User: The target is the iron-sulfur cluster assembly protein CyaY from Albidiferax ferrireducens.

Target sequence: MNDLEFMDRAENLLKAVETSCDRINDQTLADIDSQRVGSMVTLVFSNKSQIVINLQKPLHEIWLAAKSGGYHYKFDNKQWLDTKGQGEFFANLSRCASEQAGCPLVLNS

Starting minibinder: MSEEELEEERYRRLHRRFREIFEQGPYEFQVALLALLDAGGESLESRAAEVLRAAGTLPDPELRRRFREVLAEYLALRRRELRQ

Co-folded model of the target and the binder:
Amino acid sequence: MNDLEFMDRAENLLKAVETSCDRINDQTLADIDSQRVGSMVTLVFSNKSQIVINLQKPLHEIWLAAKSGGYHYKFDNKQWLDTKGQGEFFANLSRCASEQAGCPLVLNS
Amino acid sequence: MSEEELEEERYRRLHRRFREIFEQGPYEFQVALLALLDAGGESLESRAAEVLRAAGTLPDPELRRRFREVLAEYLALRRRELRQ
């Protein structure tokens, strides 16, 4: 994967996160404030906890910081997979967001 | 190797070192580091100050010293880039 392909796929991932939050806010009582600055998306939950997601162009990775831990993802031709084998990005993001929101949430591509 | 390729390799090395430290940091440090790595020119110095304060939460003095070394090298590279 070259830099241009990485940036395109990573941008699509960040947009999908923002779109998922908009859908969640329209369809549920969860109130997730998604904030985009450059290549970083911050999710702020009603309890004021955060999830921070950014792209790391030098490594072609997506980094995620949540209360449960810090995670790194690489694209494998289909999806963003945890570099330590801990699953797919949106599945892990959904788990982290559900924990911090206190209710079941699904974020997806 | 072109100058651009050398600069890319320097950033790659620095980001690998940050990655190792990021994995060992608590949440507050991780958030501050991500904000630093996304900082534009006008926010670089304030984000650097914030992550230095958060680095006090790293559990190991050796890890804290290692982080300060990586950060200093990263800031030198970013400041050189911003002067151009």

Reply: All structures and binding effects discussed here are computed predictions, not measurements.

User: Round one is Y11→M, where the binder's tyrosine in helix 1 rests against target P58. What happens?

Reply: The substitution is predicted to be harmless but no help, so the starting design remains the baseline. Methionine only grazes P58, which suggests that close contact from an aromatic ring adds little here.

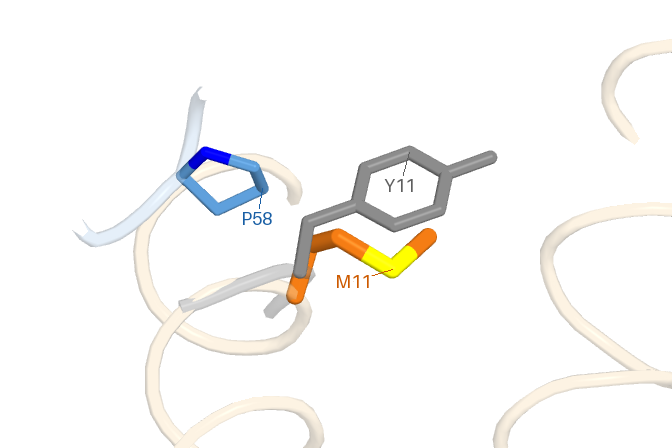
Binder Y11→M beside target P58, with the old side chain gray, the new one orange and the target residue blue. Only one of the repeated predictions is pictured each time, with dashes for its possible hydrogen bonds; the text follows the consensus of the predictions, so the two can differ.

User: Round two tries V31→Q in helix 2. The valine sits against target V52.

Reply: Computed binding goes down, and valine stays. Glutamine still touches V52 and adds a hydrogen bond to target Q50, but that probably fails to repay the cost of putting a polar amide in a hydrophobic contact. The salt bridge from binder E23 to target K84 also disappears.

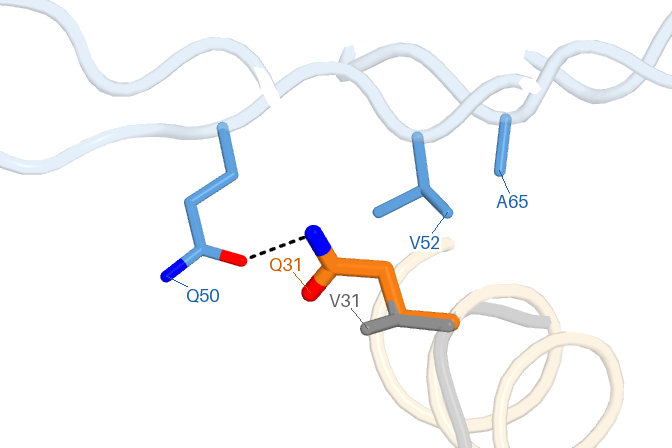
Binder V31→Q with target Q50, V52 and A65.

User: What about R19→N in round three? This helix 1 arginine contacts target W63 and H72, forms a salt bridge with E61 and hydrogen-bonds to T83.

Reply: It ranks far lower and is dropped. Asparagine still meets W63 and H72, even hydrogen-bonding to the histidine, but loses E61 and T83. Arginine's reach and positive charge are likely what this site needs.

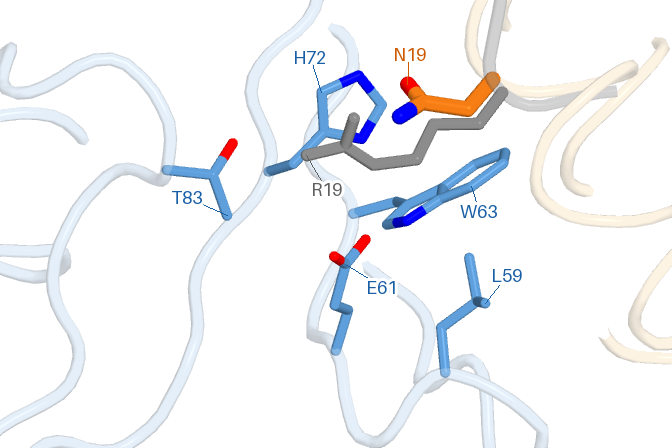
Binder R19→N among target L59, E61, W63, H72 and T83.

User: Round four is R12→F, at a helix 1 position that touches target P58.

Reply: The ranking hardly moves, so the baseline stands. Phenylalanine contacts target L59 instead, apparently trading one modest contact for another.

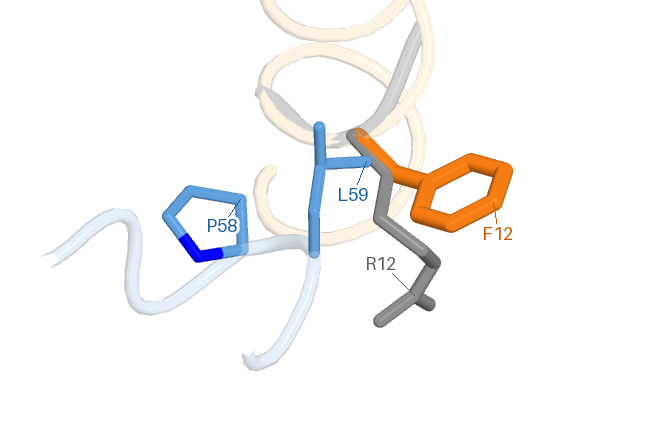
Binder R12→F near target P58 and L59.

User: Round five brings A35→R in helix 2, where alanine only just reaches target M40. How does it fare?

Reply: The calculation favors it, and it becomes the baseline. Arginine lies against M40 and hydrogen-bonds to target Q50. It seems to suit both neighbors, offering a hydrocarbon stem to the methionine and a polar tip to the glutamine.

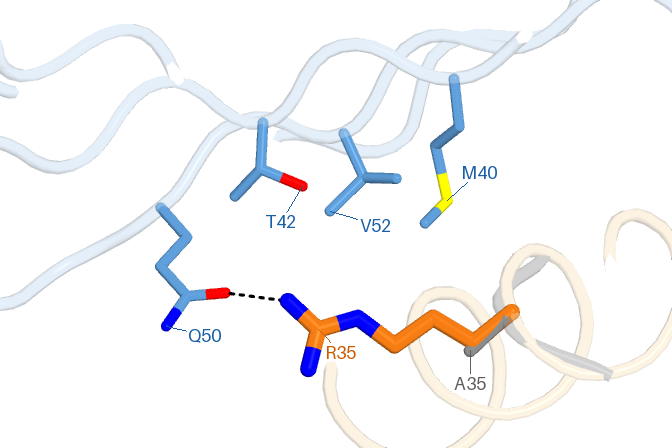
Binder A35→R with target M40, T42, Q50 and V52.

User: Round six combines Y11→R and D38→N. In the baseline, the tyrosine touches target P58 and the helix 2 aspartate touches target M40.

Reply: Computed binding goes up, and both substitutions are carried forward. Binder R11 keeps the P58 contact, while N38 keeps M40 and adds hydrogen bonds to the backbone of target V37 and S39. A neutral amide, able to donate hydrogen bonds, may suit that backbone better than a carboxylate. Since the substitutions arrive together, though, neither can take the credit alone.

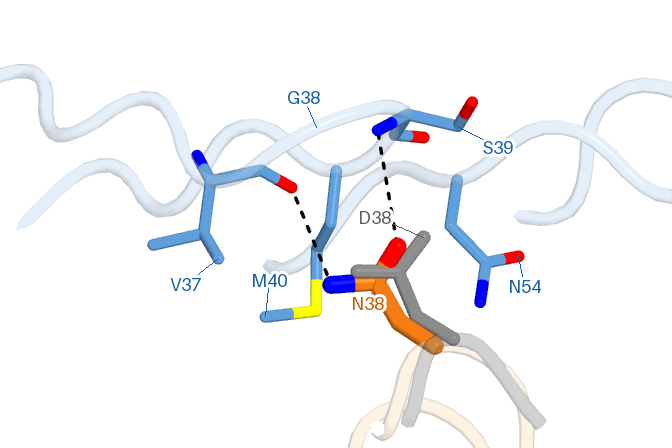
Binder D38→N beside target V37, G38, S39, M40 and N54.

User: Round seven pairs R19→Q with F22→N. The arginine engages target E61, W63, H72 and T83, and the phenylalanine, a turn along helix 1, nestles against target W63, A65, G70 and H72.

Reply: The pair is strongly disfavored by the calculation and is discarded. Glutamine keeps W63 and H72 and hydrogen-bonds to E61, but loses the salt bridge and the bond to T83. Binder N22 only brushes W63 and H72. Binder R16 picks up a salt bridge to E61 without rescuing the design. Losing the charge at 19 and the aromatic packing at 22 could both matter, but their shares cannot be separated.

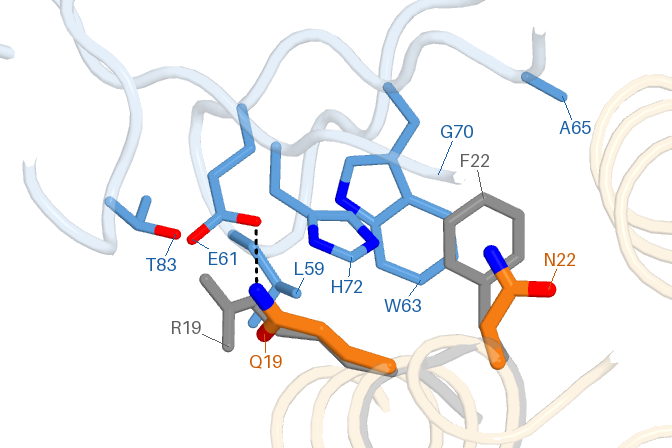
Binder R19→Q and F22→N with target residues including E61, W63, G70 and H72.

User: Round eight is Q30→R. This helix 2 glutamine makes only faint contact with target A65, G69 and G70.

Reply: It ranks about level with the baseline and is not kept. Arginine leans on G69 and hydrogen-bonds to the backbone of target A66, K67 and G69. Losses elsewhere may cancel this, including the bond from binder R19 to target T83 and the contact of binder F22 with target H72.

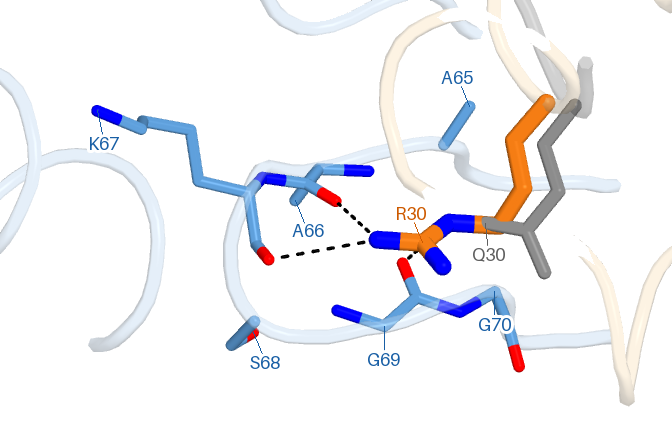
Binder Q30→R along the target stretch from A65 to G70.

User: And E73→R in round nine? The glutamate is in helix 4 and has no consistent contact with the target.

Reply: Computed binding is essentially unchanged, and the baseline holds. Arginine finds no lasting partner either, so the charge reversal is probably too far from the interface to matter.

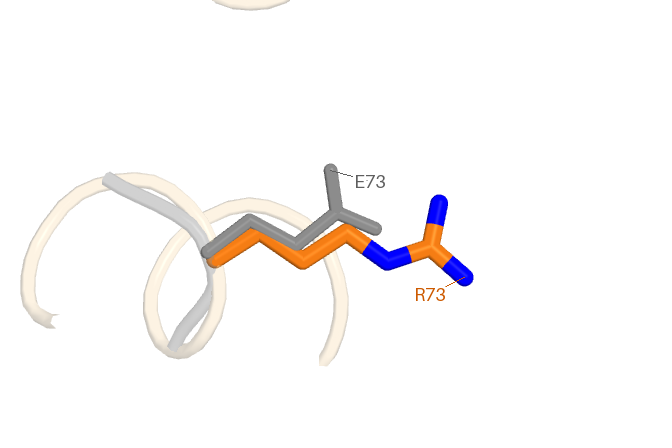
Binder E73→R, with no target residue near enough to draw.

User: Round ten tries N38→Y. The asparagine touches target M40 and bonds to the backbone of V37 and S39.

Reply: The calculation has no real preference, so asparagine stays. Tyrosine gives up those hydrogen bonds and rests against V37 and M40. Binder L34 and L37 gain contacts, while binder R35 loses its contact with M40. The added packing may roughly balance the losses.

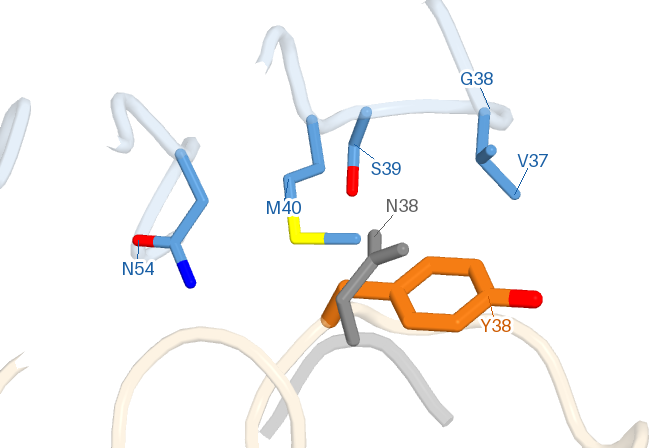
Binder N38→Y with target V37, G38, S39, M40 and N54.

User: Round eleven replaces the same asparagine, with the same contacts, through N38→H. Does that change anything?

Reply: It is predicted to be harmless, without displacing the baseline. Histidine lies along target V37 through M40, hydrogen-bonding to S39 and the V37 backbone. This patch seems to accept different side chains without rewarding broader contact.

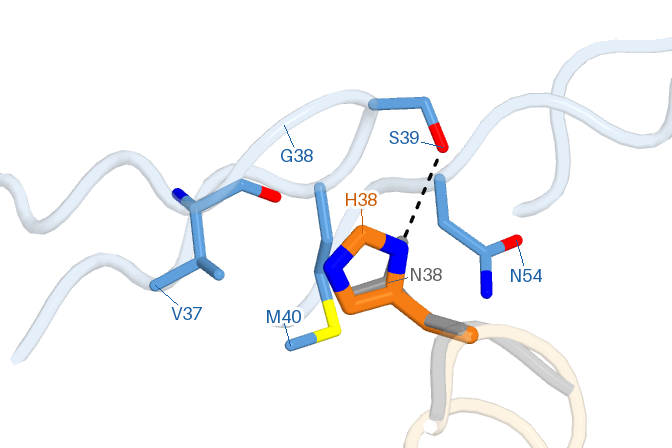
Binder N38→H near target V37 through M40 and N54.

User: Round twelve combines F18→V and N38→M. The helix 1 phenylalanine skims target W63, and the asparagine again starts out engaging target V37, S39 and M40.

Reply: Together they rank about the same as the baseline, and neither is adopted. Valine settles against W63, while methionine touches target S39, M40 and N54 without the backbone bonds. As with tyrosine, binder R35 loses M40. Position 38 again looks tolerant of uncharged residues, although the two substitutions could be offsetting each other.

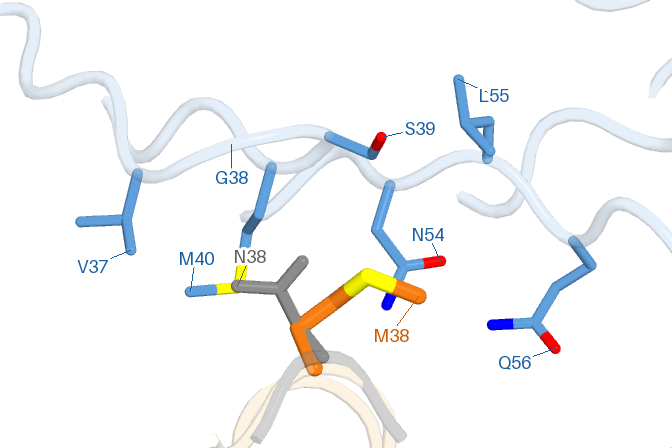
Binder N38→M with target residues including S39, M40 and N54.

User: Round thirteen is E23→D in helix 1. The glutamate lies against target H72, hydrogen-bonds to it and forms a salt bridge with target K84.

Reply: This ranks slightly higher and becomes the baseline. Aspartate keeps the hydrogen bond and salt bridge, though it no longer lies against H72. A shorter side chain may give up less freedom to make the same polar interactions, but the contacts alone do not explain the small gain.

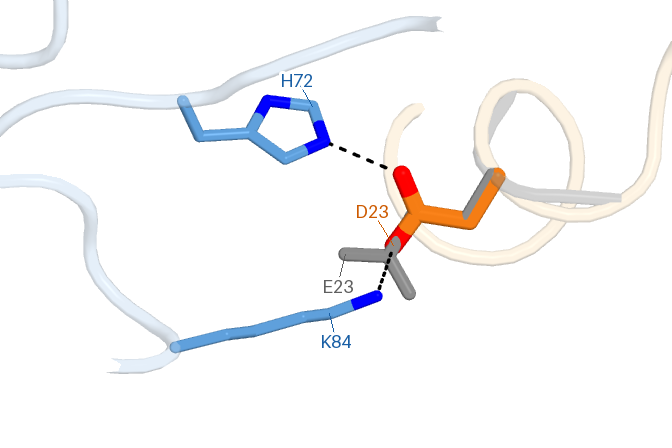
Binder E23→D with target H72 and K84.

User: What does R12→E do in round fourteen? The arginine still touches target P58.

Reply: Computed binding stays about where it is, and arginine is retained. Glutamate makes only glancing contact with target P58 and L59, and binder R16 loses its contact with L59. Tolerating a reversed charge suggests that position 12 contributes little.

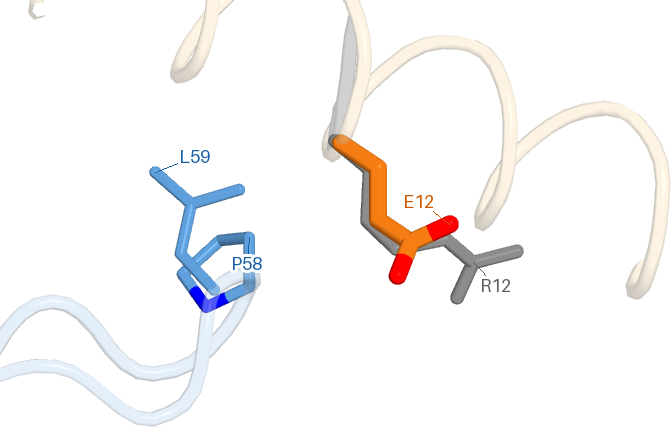
Binder R12→E beside target P58 and L59.

User: Round fifteen tries Y27→K in helix 2. The tyrosine hydrogen-bonds to the backbone of target Q50 and lies against target A66 and K67.

Reply: The substitution is predicted to be harmful, so tyrosine stays. Lysine keeps the same partners and the backbone bond, leaving no obvious explanation in those contacts. A rigid ring may fit this surface better, or a positive charge may be unwelcome beside K67. Binder E8 also ends up near the like-charged target D3.

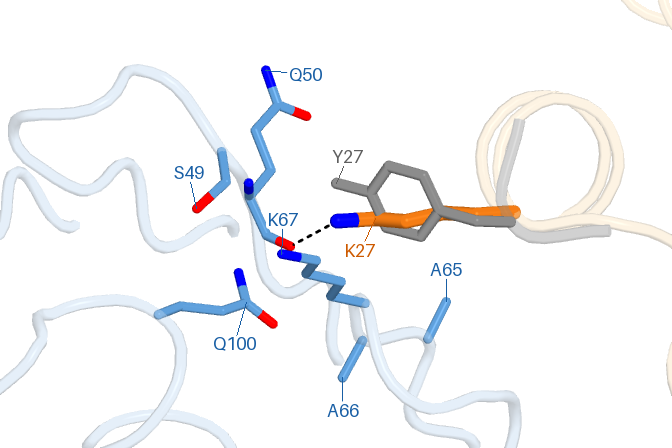
Binder Y27→K with target residues including Q50, A66 and K67.

User: Round sixteen joins R12→V with Q30→K. The arginine contacts target P58, and the glutamine lightly touches target A65, G69 and G70.

Reply: The pair is neither favored nor disfavored, leaving the baseline in place. Valine keeps P58, and lysine rests against G69 and G70. Binder L34 and L37 gain contacts, but hydrogen bonds from binder H15 to target Q56 and from binder N38 to target V37 are lost. The result fits the earlier signs that positions 12 and 30 are permissive.

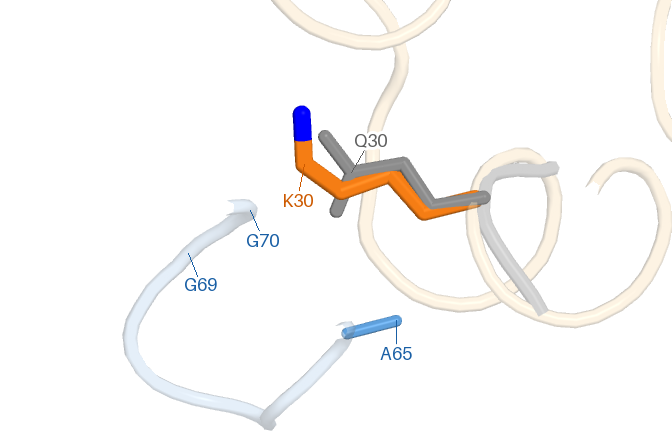
Binder Q30→K near target A65, G69 and G70.

User: Which design comes out best overall?

Reply: The one carrying Y11→R, E23→D, A35→R and D38→N. It ranks far higher than the start, and its interface is predicted with confidence.

Final sequence: MSEEELEEERRRRLHRRFREIFDQGPYEFQVALLRLLNAGGESLESRAAEVLRAAGTLPDPELRRRFREVLAEYLALRRRELRQ

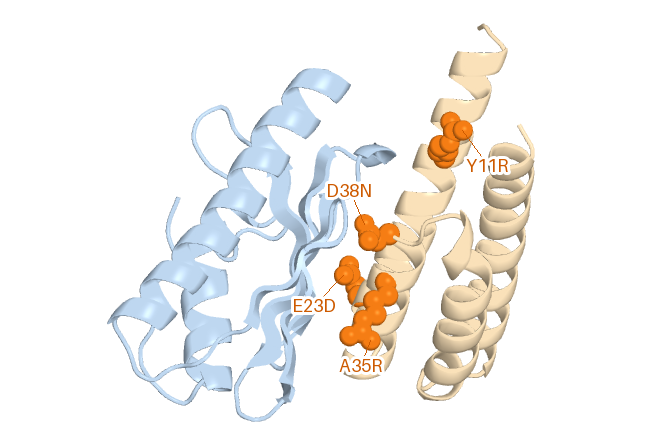
The final complex, with the target pale blue, the binder pale orange and side chains that differ from the start as orange spheres.

User: So what does this target want from a binder?

Reply: The predictions favor an interface carried by helices 1 and 2. On helix 1, that means a long, positive side chain at 19, reaching target E61 while lying against W63 and H72. Aromatic F22 sits alongside it, though its contribution is never isolated. An acid at 23 engages target H72 and K84, with aspartate slightly preferred.

On helix 2, the predictions favor tyrosine over lysine at 27, a small hydrophobic residue at 31 against target V52, and arginine at 35 spanning target M40 and Q50. Position 38 accepts several uncharged side chains, and the gain with asparagine is seen only together with arginine at 11. Binder H15 and L34 also sit in the modelled interface but are never varied.

The changes to avoid are shortening and neutralizing binder R19, alone or along with removing the ring at 22, and putting glutamine at 31 or lysine at 27. The substitutions tried at 12, 30 and 73 make little predicted difference, and extra hydrogen bonds do not by themselves raise computed binding.